# An antibody Fv against a TUDOR domain-containing protein

The target, hypervirulence associated protein TUDOR domain-containing protein: MTQKLKVGDHVRWNSEAGHIEGEVVRVHTSDTEFKGRHRPASSEEPQYEVRSDKTGAIAMHHEDALNKTR

The starting Fv: VH: QVQLQQSGPRLVRPSQTLSLTCAISGDSISNSDLRWSWIRQSPSRGLEWLGRTKSYPGGIDDYAVSVKSRITVNPDTSRNQFTLQLNSVTPEDTALYYCARVDLEKANTPFLFDYWGQGTLVTVSS VL: QSALTQPASVSGSPGQSITISCTGTSSDIGGYDYVSWYQQHPDKAPKVLLYEVSKRPSGVSSRFSGSKSGNTASLTISGLQAEDQADYHCSSDVSGVYVVFGGGTKLTVL

This is the structural model for those sequences.
């Protein structure tokens, strides 16, 4: 199974501001645009949009940058 | 069989609080793969998403900007239900109100509403 | 304020095909594939017809199909039947944070 995270999963990742916790809010299984940049995605290597619990800011990461917390 | 059964008053005076309840059978409100929303429908605005239950206690409120200052959506795990409270209503809040479910395993977005309550027509009038 | 634009009404005869449009912006329909369509008969709650542009839930007839091009999504109903007479609503996820709907389209089967 290539997609390990789903919408609603709680995750942690790193940013310039430090460790961030939040929720997966969208899953992209095909190429997309995010903040003006092309983001390759596939069913085998999805891109995940994640929303910070504290600020509501949205980031996009591959699974490798995210750690499921609950 | 999943069913969403709505209850609440059908007439509310301006400036008062509109309160509705959605009782859930065939599912658990505690199921972390499900989300629970309120959506309303009026001739002038069509369908309008209002908000949903929080994913977890420390999270950000998930309310539409248009009602964010006046709305509260709360789960009640002991009764397997959730509520809408909309404060300081005006006639513009007259609408048909629905509760609705999202199953997060069905889609790559948290906004696919696969089960709906029967609807409650709420009139805000003197 | 409608975030997505649909025609107010469309009509067709039994057996024909019709298409209902739903136009948004690059921040919703144009940029992403999170378009859903709902059917609503009079005095009934909406029911999912399509999601992610073109996917059909179990139990939805293959007469219903979806596509998008640019900022416009389309619902096509082939082999139009009397029971297809209903209101049709499109929706789009915006950033996973909220959802916007079209104003709805009343389909009349003549």
């Amino acid at each position: 199974m290539t997609q390990k995270l789903k919408v609603g999963d709680h995750v942690r990742w790193n940013s310039e501001a430090g460790h961030i916790e939040g929720e997966v809010v969208r899953v992209h299984t095909s190429d997309t645009e995010f903040k003006g940049r092309h983001r390759p995605a596939s069913s085998e290597e999805p891109q995940y949009e994640v929303r910070s619990d504290k600020t509501g800011a949205i980031a996009m990461h591959h699974e490798d940058a995210l750690n499921k917390t609950r | 069989q999943v069913q969403l059964q709505q209850s609440g008053p059908r007439l509310v005076r301006p400036s008062q609080t509109l309160s509705l309840t959605c009782a859930i059978s065939g599912d658990s409100i505690s199921n972390s793969d499900l989300r629970w929303s309120w959506i309303r429908q009026s001739p002038s605005r069509g369908l309008e998403w209002l908000g949903r239950t929080k994913s977890y206690p420390g999270g950000i409120d998930d309310y539409a900007v248009s009602v964010k200052s006046r709305i509260t959506v709360n789960p009640d795990t002991s009764r397997n239900q959730f509520t809408l409270q909309l404060n300081s209503v005006t006639p513009e809040d007259t609408a048909l109100y629905y509760c609705a479910r999202v199953d997060l395993e069905k889609a790559n977005t948290p906004f696919l509403f696969d089960y709906w309550g029967q609807g409650t027509l709420v009139t805000v009038s003197s | 304020q409608s975030a997505l634009t649909q025609p107010a009404s469309v009509s067709g005869s039994p057996g024909q095909s019709i298409t209902i449009s739903c136009t948004g912006t690059s921040s919703d329909i144009g940029g992403y594939d999170y378009v859903s369509w709902y059917q609503q008969h009079p005095d009934k709650a909406p029911k999912v017809l399509l999601y992610e542009v073109s996917k059909r839930p179990s139990g939805v007839s293959s007469r219903f199909s979806g596509s998008k091009s640019g900022n416009t999504a389309s619902l096509t109903i082939s082999g139009l039947q009397a029971e297809d007479q209903a209101d049709y609503h499109c929706s789009s996820d915006v950033s996973g944070v909220y959802v916007v709907f079209g104003g709805g389209t009343k389909l009349t089967v003549l």

Numbering is sequential along each chain. The site spans strands and loops, where the target's hydrophobic V7, V25 and V27 lie among basic K6, R26 and R51 and acidic E23 and D53. The heavy chain covers most of this surface, while the light chain gathers around target R26 and H28.

All structures and outcomes are computed, and none has been confirmed by experiment. Each round modifies the reference, the best design so far, and is compared with it.

## The heavy-chain loops

Round 1 combines heavy-chain R35K, E105Y and T109R, and predicted binding is much weaker. In the reference, R35 in CDR-H1 forms a salt bridge with target E23, while in CDR-H3, E105 rests against target K6 and T109 grazes target V7 and V25. The variant has no reliable pose, so the cause is unresolved.

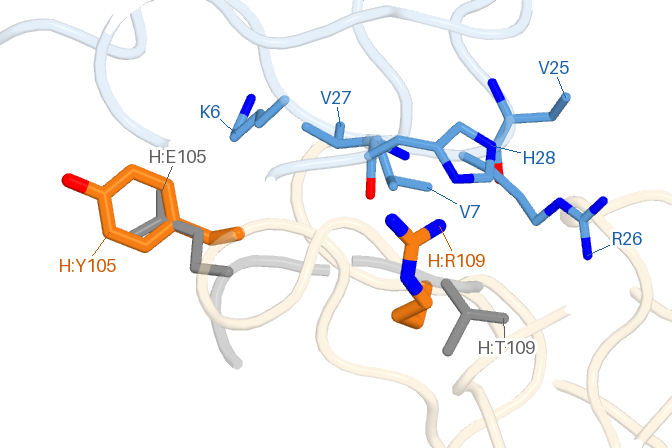
Heavy-chain E105Y and T109R overlaid on the reference pose, with old side chains gray, new ones orange, and target residues, including K6, V7 and V25, blue. Only one of the repeated predictions is pictured each time, with dashes for its possible hydrogen bonds; some don't hold up in repeat predictions, and the text doesn't count them.

Round 2, heavy-chain R35Y, S55N and I60R, gives a better predicted binder and a new reference. Y35 replaces the salt bridge to target E23 with a hydrogen bond. In CDR-H2, position 55 shifts its hydrogen bond from target E23 to the G8 backbone. Where I60 lay against target D53 and T55, R60 meets R51, D53 and G56 and hydrogen-bonds to the D53 backbone. Together these changes may outweigh the repulsion between the two arginines.

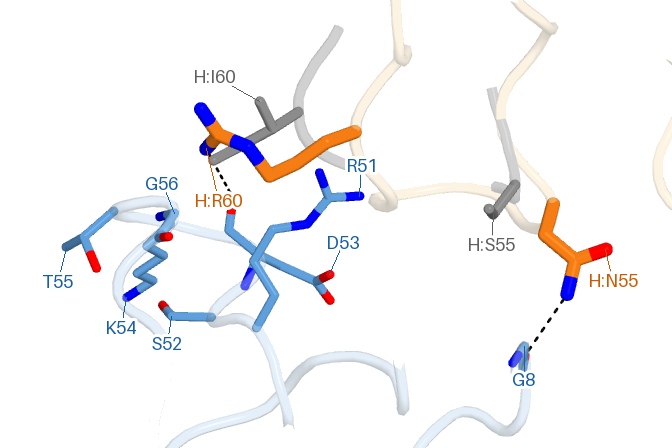
Heavy-chain I60R and S55N with target G8, R51, D53 and G56.

In round 3, heavy-chain R60Y, L104Y and T109M are predicted to weaken binding sharply. They replace the arginine beside target D53 and enlarge two CDR-H3 residues near target V7. Crowding is possible, but the variant cannot be placed dependably.

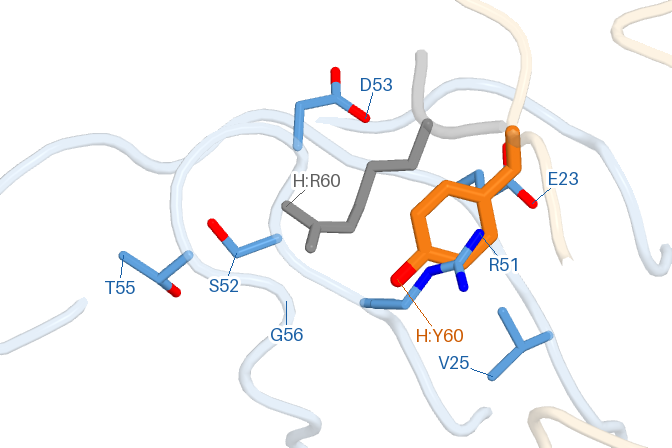
Heavy-chain R60Y overlaid on the reference pose near target R51, D53 and T55.

## The light chain around target R26

Round 4, light-chain S95G, is predicted to be strongly deleterious. This CDR-L3 serine only brushes target V25, R26 and I58, so its contacts do not explain why the pose becomes uncertain. Glycine may loosen the loop that presents light-chain D93 to target R26.

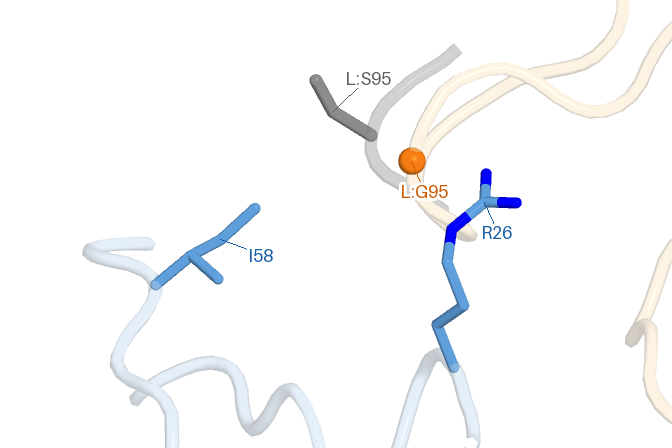
Light-chain S95G with target R26 and I58.

Round 5 makes light-chain Y32L, which outperforms the reference in silico and replaces it. The CDR-L1 tyrosine lay against target R26 and H28 and hydrogen-bonded to the E33 backbone, whereas leucine hardly reaches R26. However, light-chain D93 gains a backbone hydrogen bond to target R26, suggesting that the smaller neighbour lets this pair settle together.

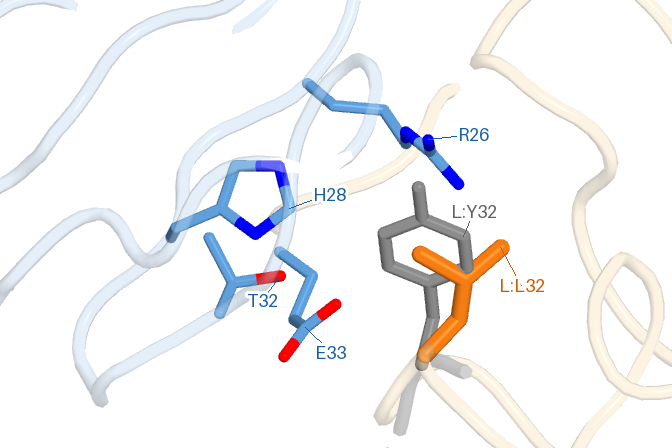
Light-chain Y32L with target R26, H28 and E33.

## Around target E23 and D53

With heavy-chain N55V and Y56R and light-chain D93E, round 6 yields a far poorer predicted binder. In the reference, N55 bonds to the target G8 backbone, Y56 covers target H10, E23, D53 and R70, and D93 forms a salt bridge with target R26. All three attachments change at once, and no credible pose emerges.

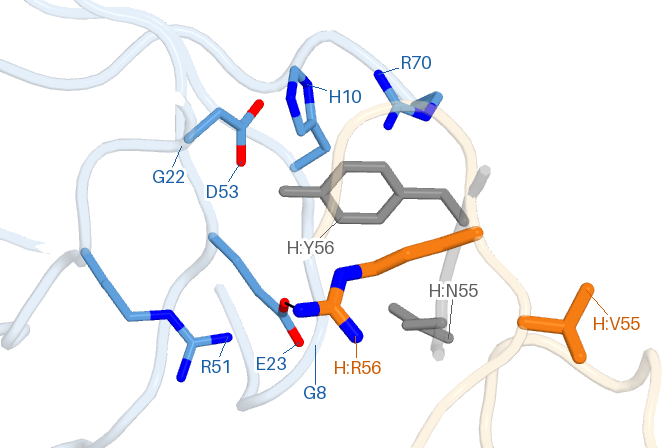
Heavy-chain Y56R and N55V with target G8, H10, E23 and D53.

Round 7 pairs heavy-chain Y35H with L104I and greatly underperforms in silico. Histidine may be too short to keep the hydrogen bond to target E23, and isoleucine may fit target V7 less well than leucine. The variant's placement is too uncertain to check either idea.

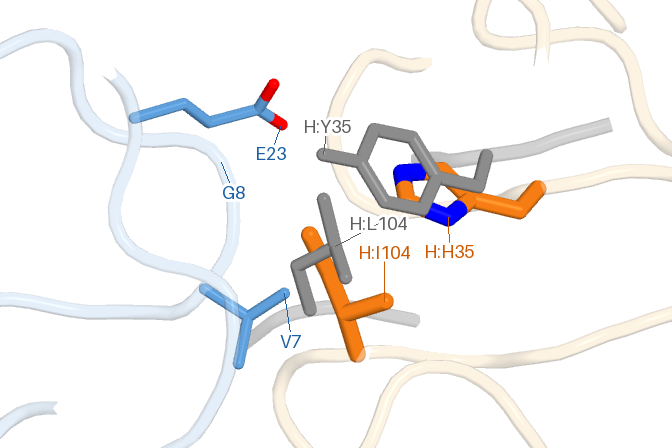
Heavy-chain L104I and Y35H with target V7, G8 and E23.

Heavy-chain Y56W with light-chain L32Y and D93E, in round 8, makes predicted binding much weaker. No pose is well defined. Since earlier designs accommodate Y32, suspicion falls on tryptophan, which lacks the hydroxyl for bonding to target D53, or on glutamate, which lengthens the partner of target R26.

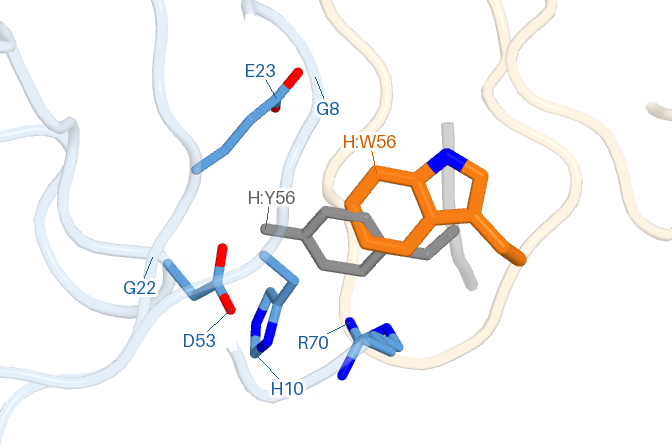
Heavy-chain Y56W with target H10, E23, D53 and R70.

Round 9 brings heavy-chain Y56M and T109W and light-chain Y34D, a set predicted to be highly deleterious. It removes the rings facing target D53 and H28 and adds bulk near target V7 and V25. The resulting pose is unreliable, and the three effects cannot be separated.

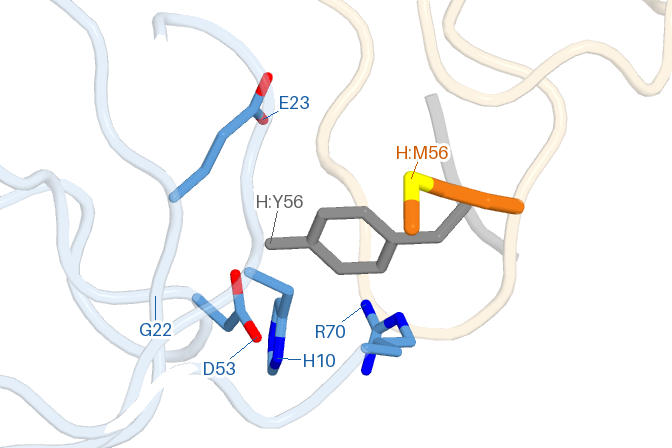
Heavy-chain Y56M with target H10, E23, D53 and R70.

## The target's D53 loop and valine patch

In round 10, heavy-chain R60F and light-chain Y34F are predicted to strengthen binding greatly, and both enter the reference. F60 gives up arginine's hydrogen bonds to the target backbone and lies along target D53, K54, T55 and G56, plausibly keeping broad contact without repelling R51. The similar tyrosine in round 3 came with other substitutions, so it is no clean comparison.

Light-chain F34 stays against target R26 and H28 but loses hydrogen bonds to H28 and the V27 backbone. Elsewhere, new hydrogen bonds join heavy-chain Y56 to target E23 and light-chain D33 to target T32, while heavy-chain N55 leaves target G8. Neither substitution can be credited alone.

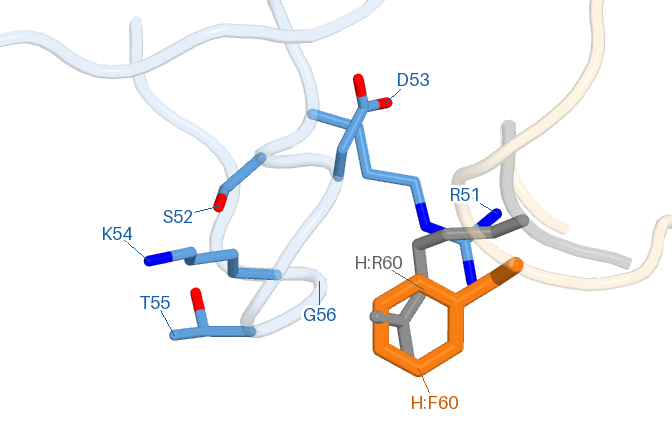
Heavy-chain R60F with target R51, D53, K54, T55 and G56.

Round 11, heavy-chain T109V, gives a poorer predicted binder. Threonine only skims target V7 and V25, whereas valine makes contact with R26. That added contact does not explain the result, although the lost hydroxyl might help shape CDR-H3.

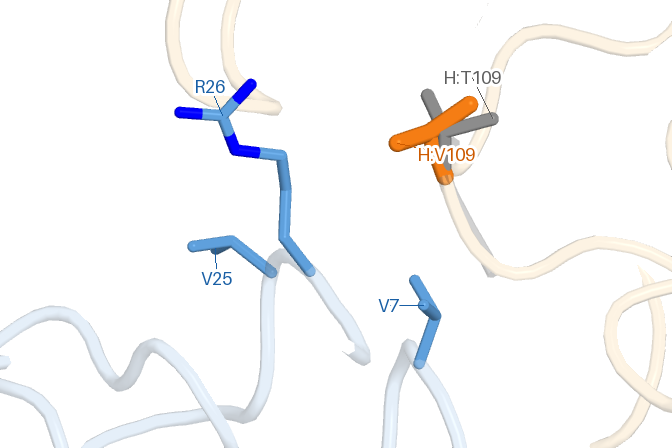
Heavy-chain T109V with target V7, V25 and R26.

Heavy-chain F60D and A107T, in round 12, are predicted to weaken binding. Aspartate keeps none of the ring's contacts, perhaps because it is short and repelled by target D53. Position 107 remains marginal to target V7, making F60D the likelier cause. Heavy-chain K54 gains a salt bridge to target E23, but heavy-chain Y56 loses its hydrogen bond to target D53.

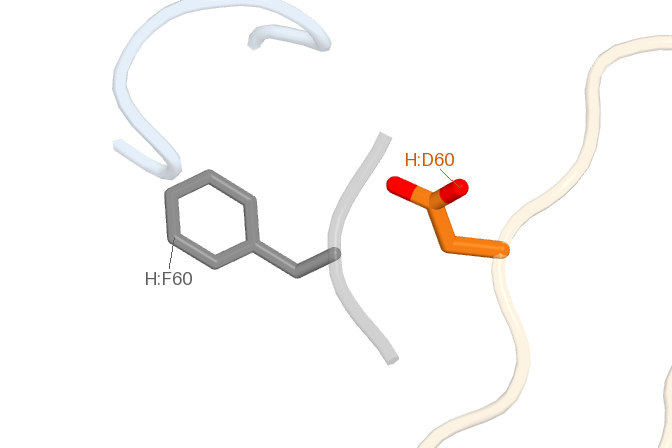
Heavy-chain F60D, with the reference overlaid on the variant's pose and no target residue close enough to draw.

## CDR-L3 and the heavy-chain loops

Round 13 combines heavy-chain P110Y with light-chain S95G, and predicted binding is far weaker. P110 normally sits against target V7, and the variant finds no convincing pose. Because S95G is already damaging alone in round 4, this says little about the proline.

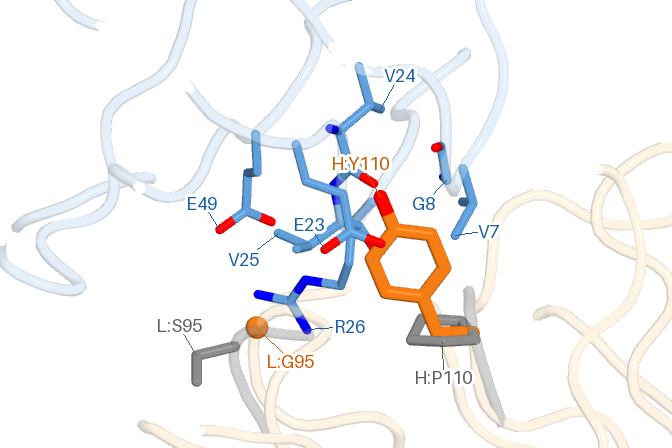
Heavy-chain P110Y and light-chain S95G overlaid on the reference pose near target V7, V25 and R26.

In round 14, heavy-chain Y56H with light-chain G96L underperforms markedly in silico. The pose shifts, and neither new residue holds a steady target contact. Y56 had hydrogen-bonded to target E23 and D53, while G96 lightly touched target V25 and R26. Histidine may not span the two acids, or leucine may distort CDR-L3.

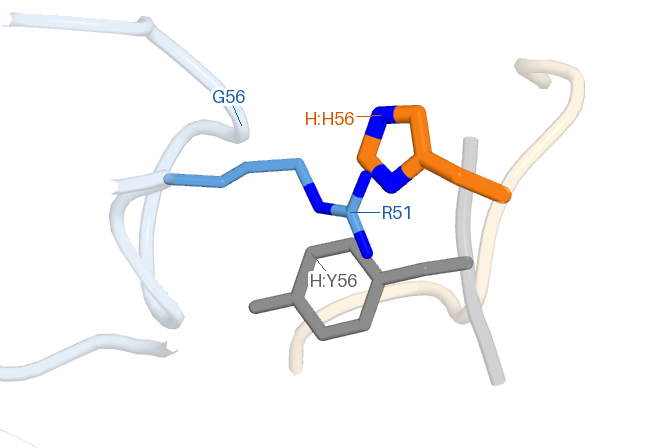
Heavy-chain Y56H near target R51 and G56, with the reference overlaid on the variant's pose.

## The edges of the site

Round 15, heavy-chain D33Y and E105Q, is predicted to be about neutral, and the reference stands. Position 33 trades its salt bridge with target K6 for contact with G8 and a hydrogen bond to D9, while Q105 largely withdraws from target K6. Heavy-chain Y56 releases target D53, but heavy-chain K54 pairs with target E23, and the light chain gains hydrogen bonds to target S30 and T32. Gains and losses appear to cancel.

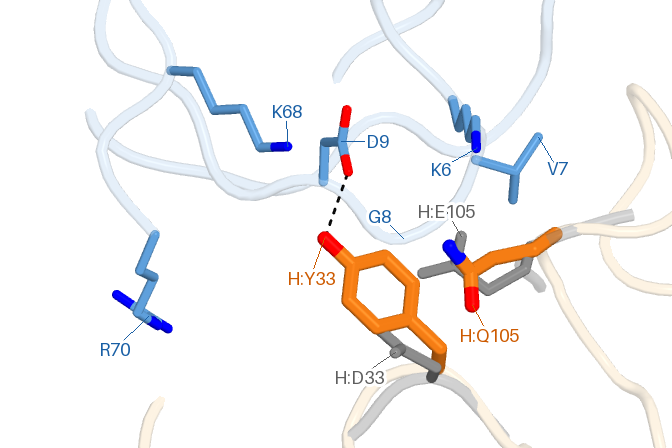
Heavy-chain D33Y and E105Q near target K6, G8 and D9, with the reference overlaid on the variant's pose.

Round 16 introduces heavy-chain P57Y and N108V and light-chain E52N, producing a much poorer predicted binder. P57 and E52 only graze target R70 and T29, respectively, whereas N108 shares a backbone-to-backbone hydrogen bond with target V27. Valine could disturb that loop geometry, but there is no trustworthy pose to show it.

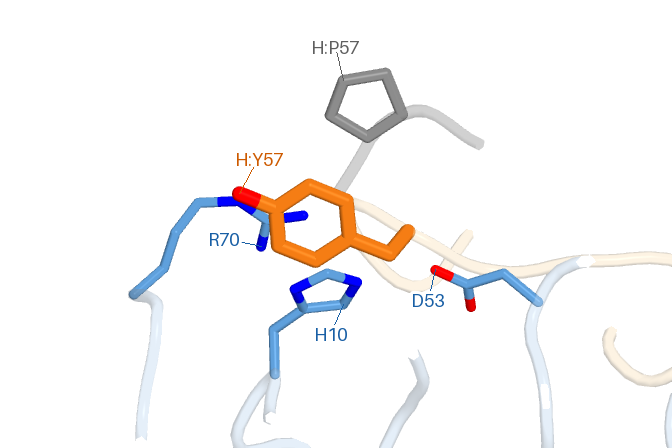
Heavy-chain P57Y overlaid on the reference pose near target H10, D53 and R70.

## The whole interface

The best design comes from round 10 and is a far better predicted binder than the start, with a confidently modelled interface. It carries heavy-chain R35Y, S55N and I60F and light-chain Y32L and Y34F.

Its sequence: VH: QVQLQQSGPRLVRPSQTLSLTCAISGDSISNSDLYWSWIRQSPSRGLEWLGRTKNYPGGFDDYAVSVKSRITVNPDTSRNQFTLQLNSVTPEDTALYYCARVDLEKANTPFLFDYWGQGTLVTVSS VL: QSALTQPASVSGSPGQSITISCTGTSSDIGGLDFVSWYQQHPDKAPKVLLYEVSKRPSGVSSRFSGSKSGNTASLTISGLQAEDQADYHCSSDVSGVYVVFGGGTKLTVL

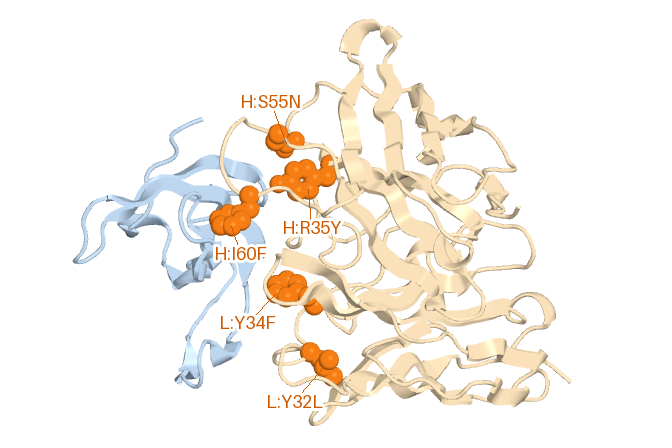
The final complex, with the target pale blue, the binder pale orange and side chains that differ from the start as orange spheres.

The predictions favor aromatic residues at the main contacts: heavy-chain Y35 and Y56 offering hydroxyls to the target's acidic patch, heavy-chain F60 along the target's D53 loop, and light-chain F34 against target R26 and H28. Salt bridges accompany them, from heavy-chain D33 and D62 to target K6 and R51 and from light-chain D93 to target R26, although the K6 pairing appears replaceable. Heavy-chain L104 and P110 supply nonpolar cover for target V7, and heavy-chain N108 pairs with the target backbone. Most of this rests on modelled contacts and combined substitutions.

Single substitutions give firmer guidance. The predictions favor leucine over tyrosine at light-chain 32, serine over glycine at light-chain 95, and threonine over valine at heavy-chain 109, even though each preferred residue scarcely meets the target. They disfavor every tested combination that replaces heavy-chain Y56, enlarges heavy-chain T109, lengthens light-chain D93 or puts an acid at heavy-chain 60.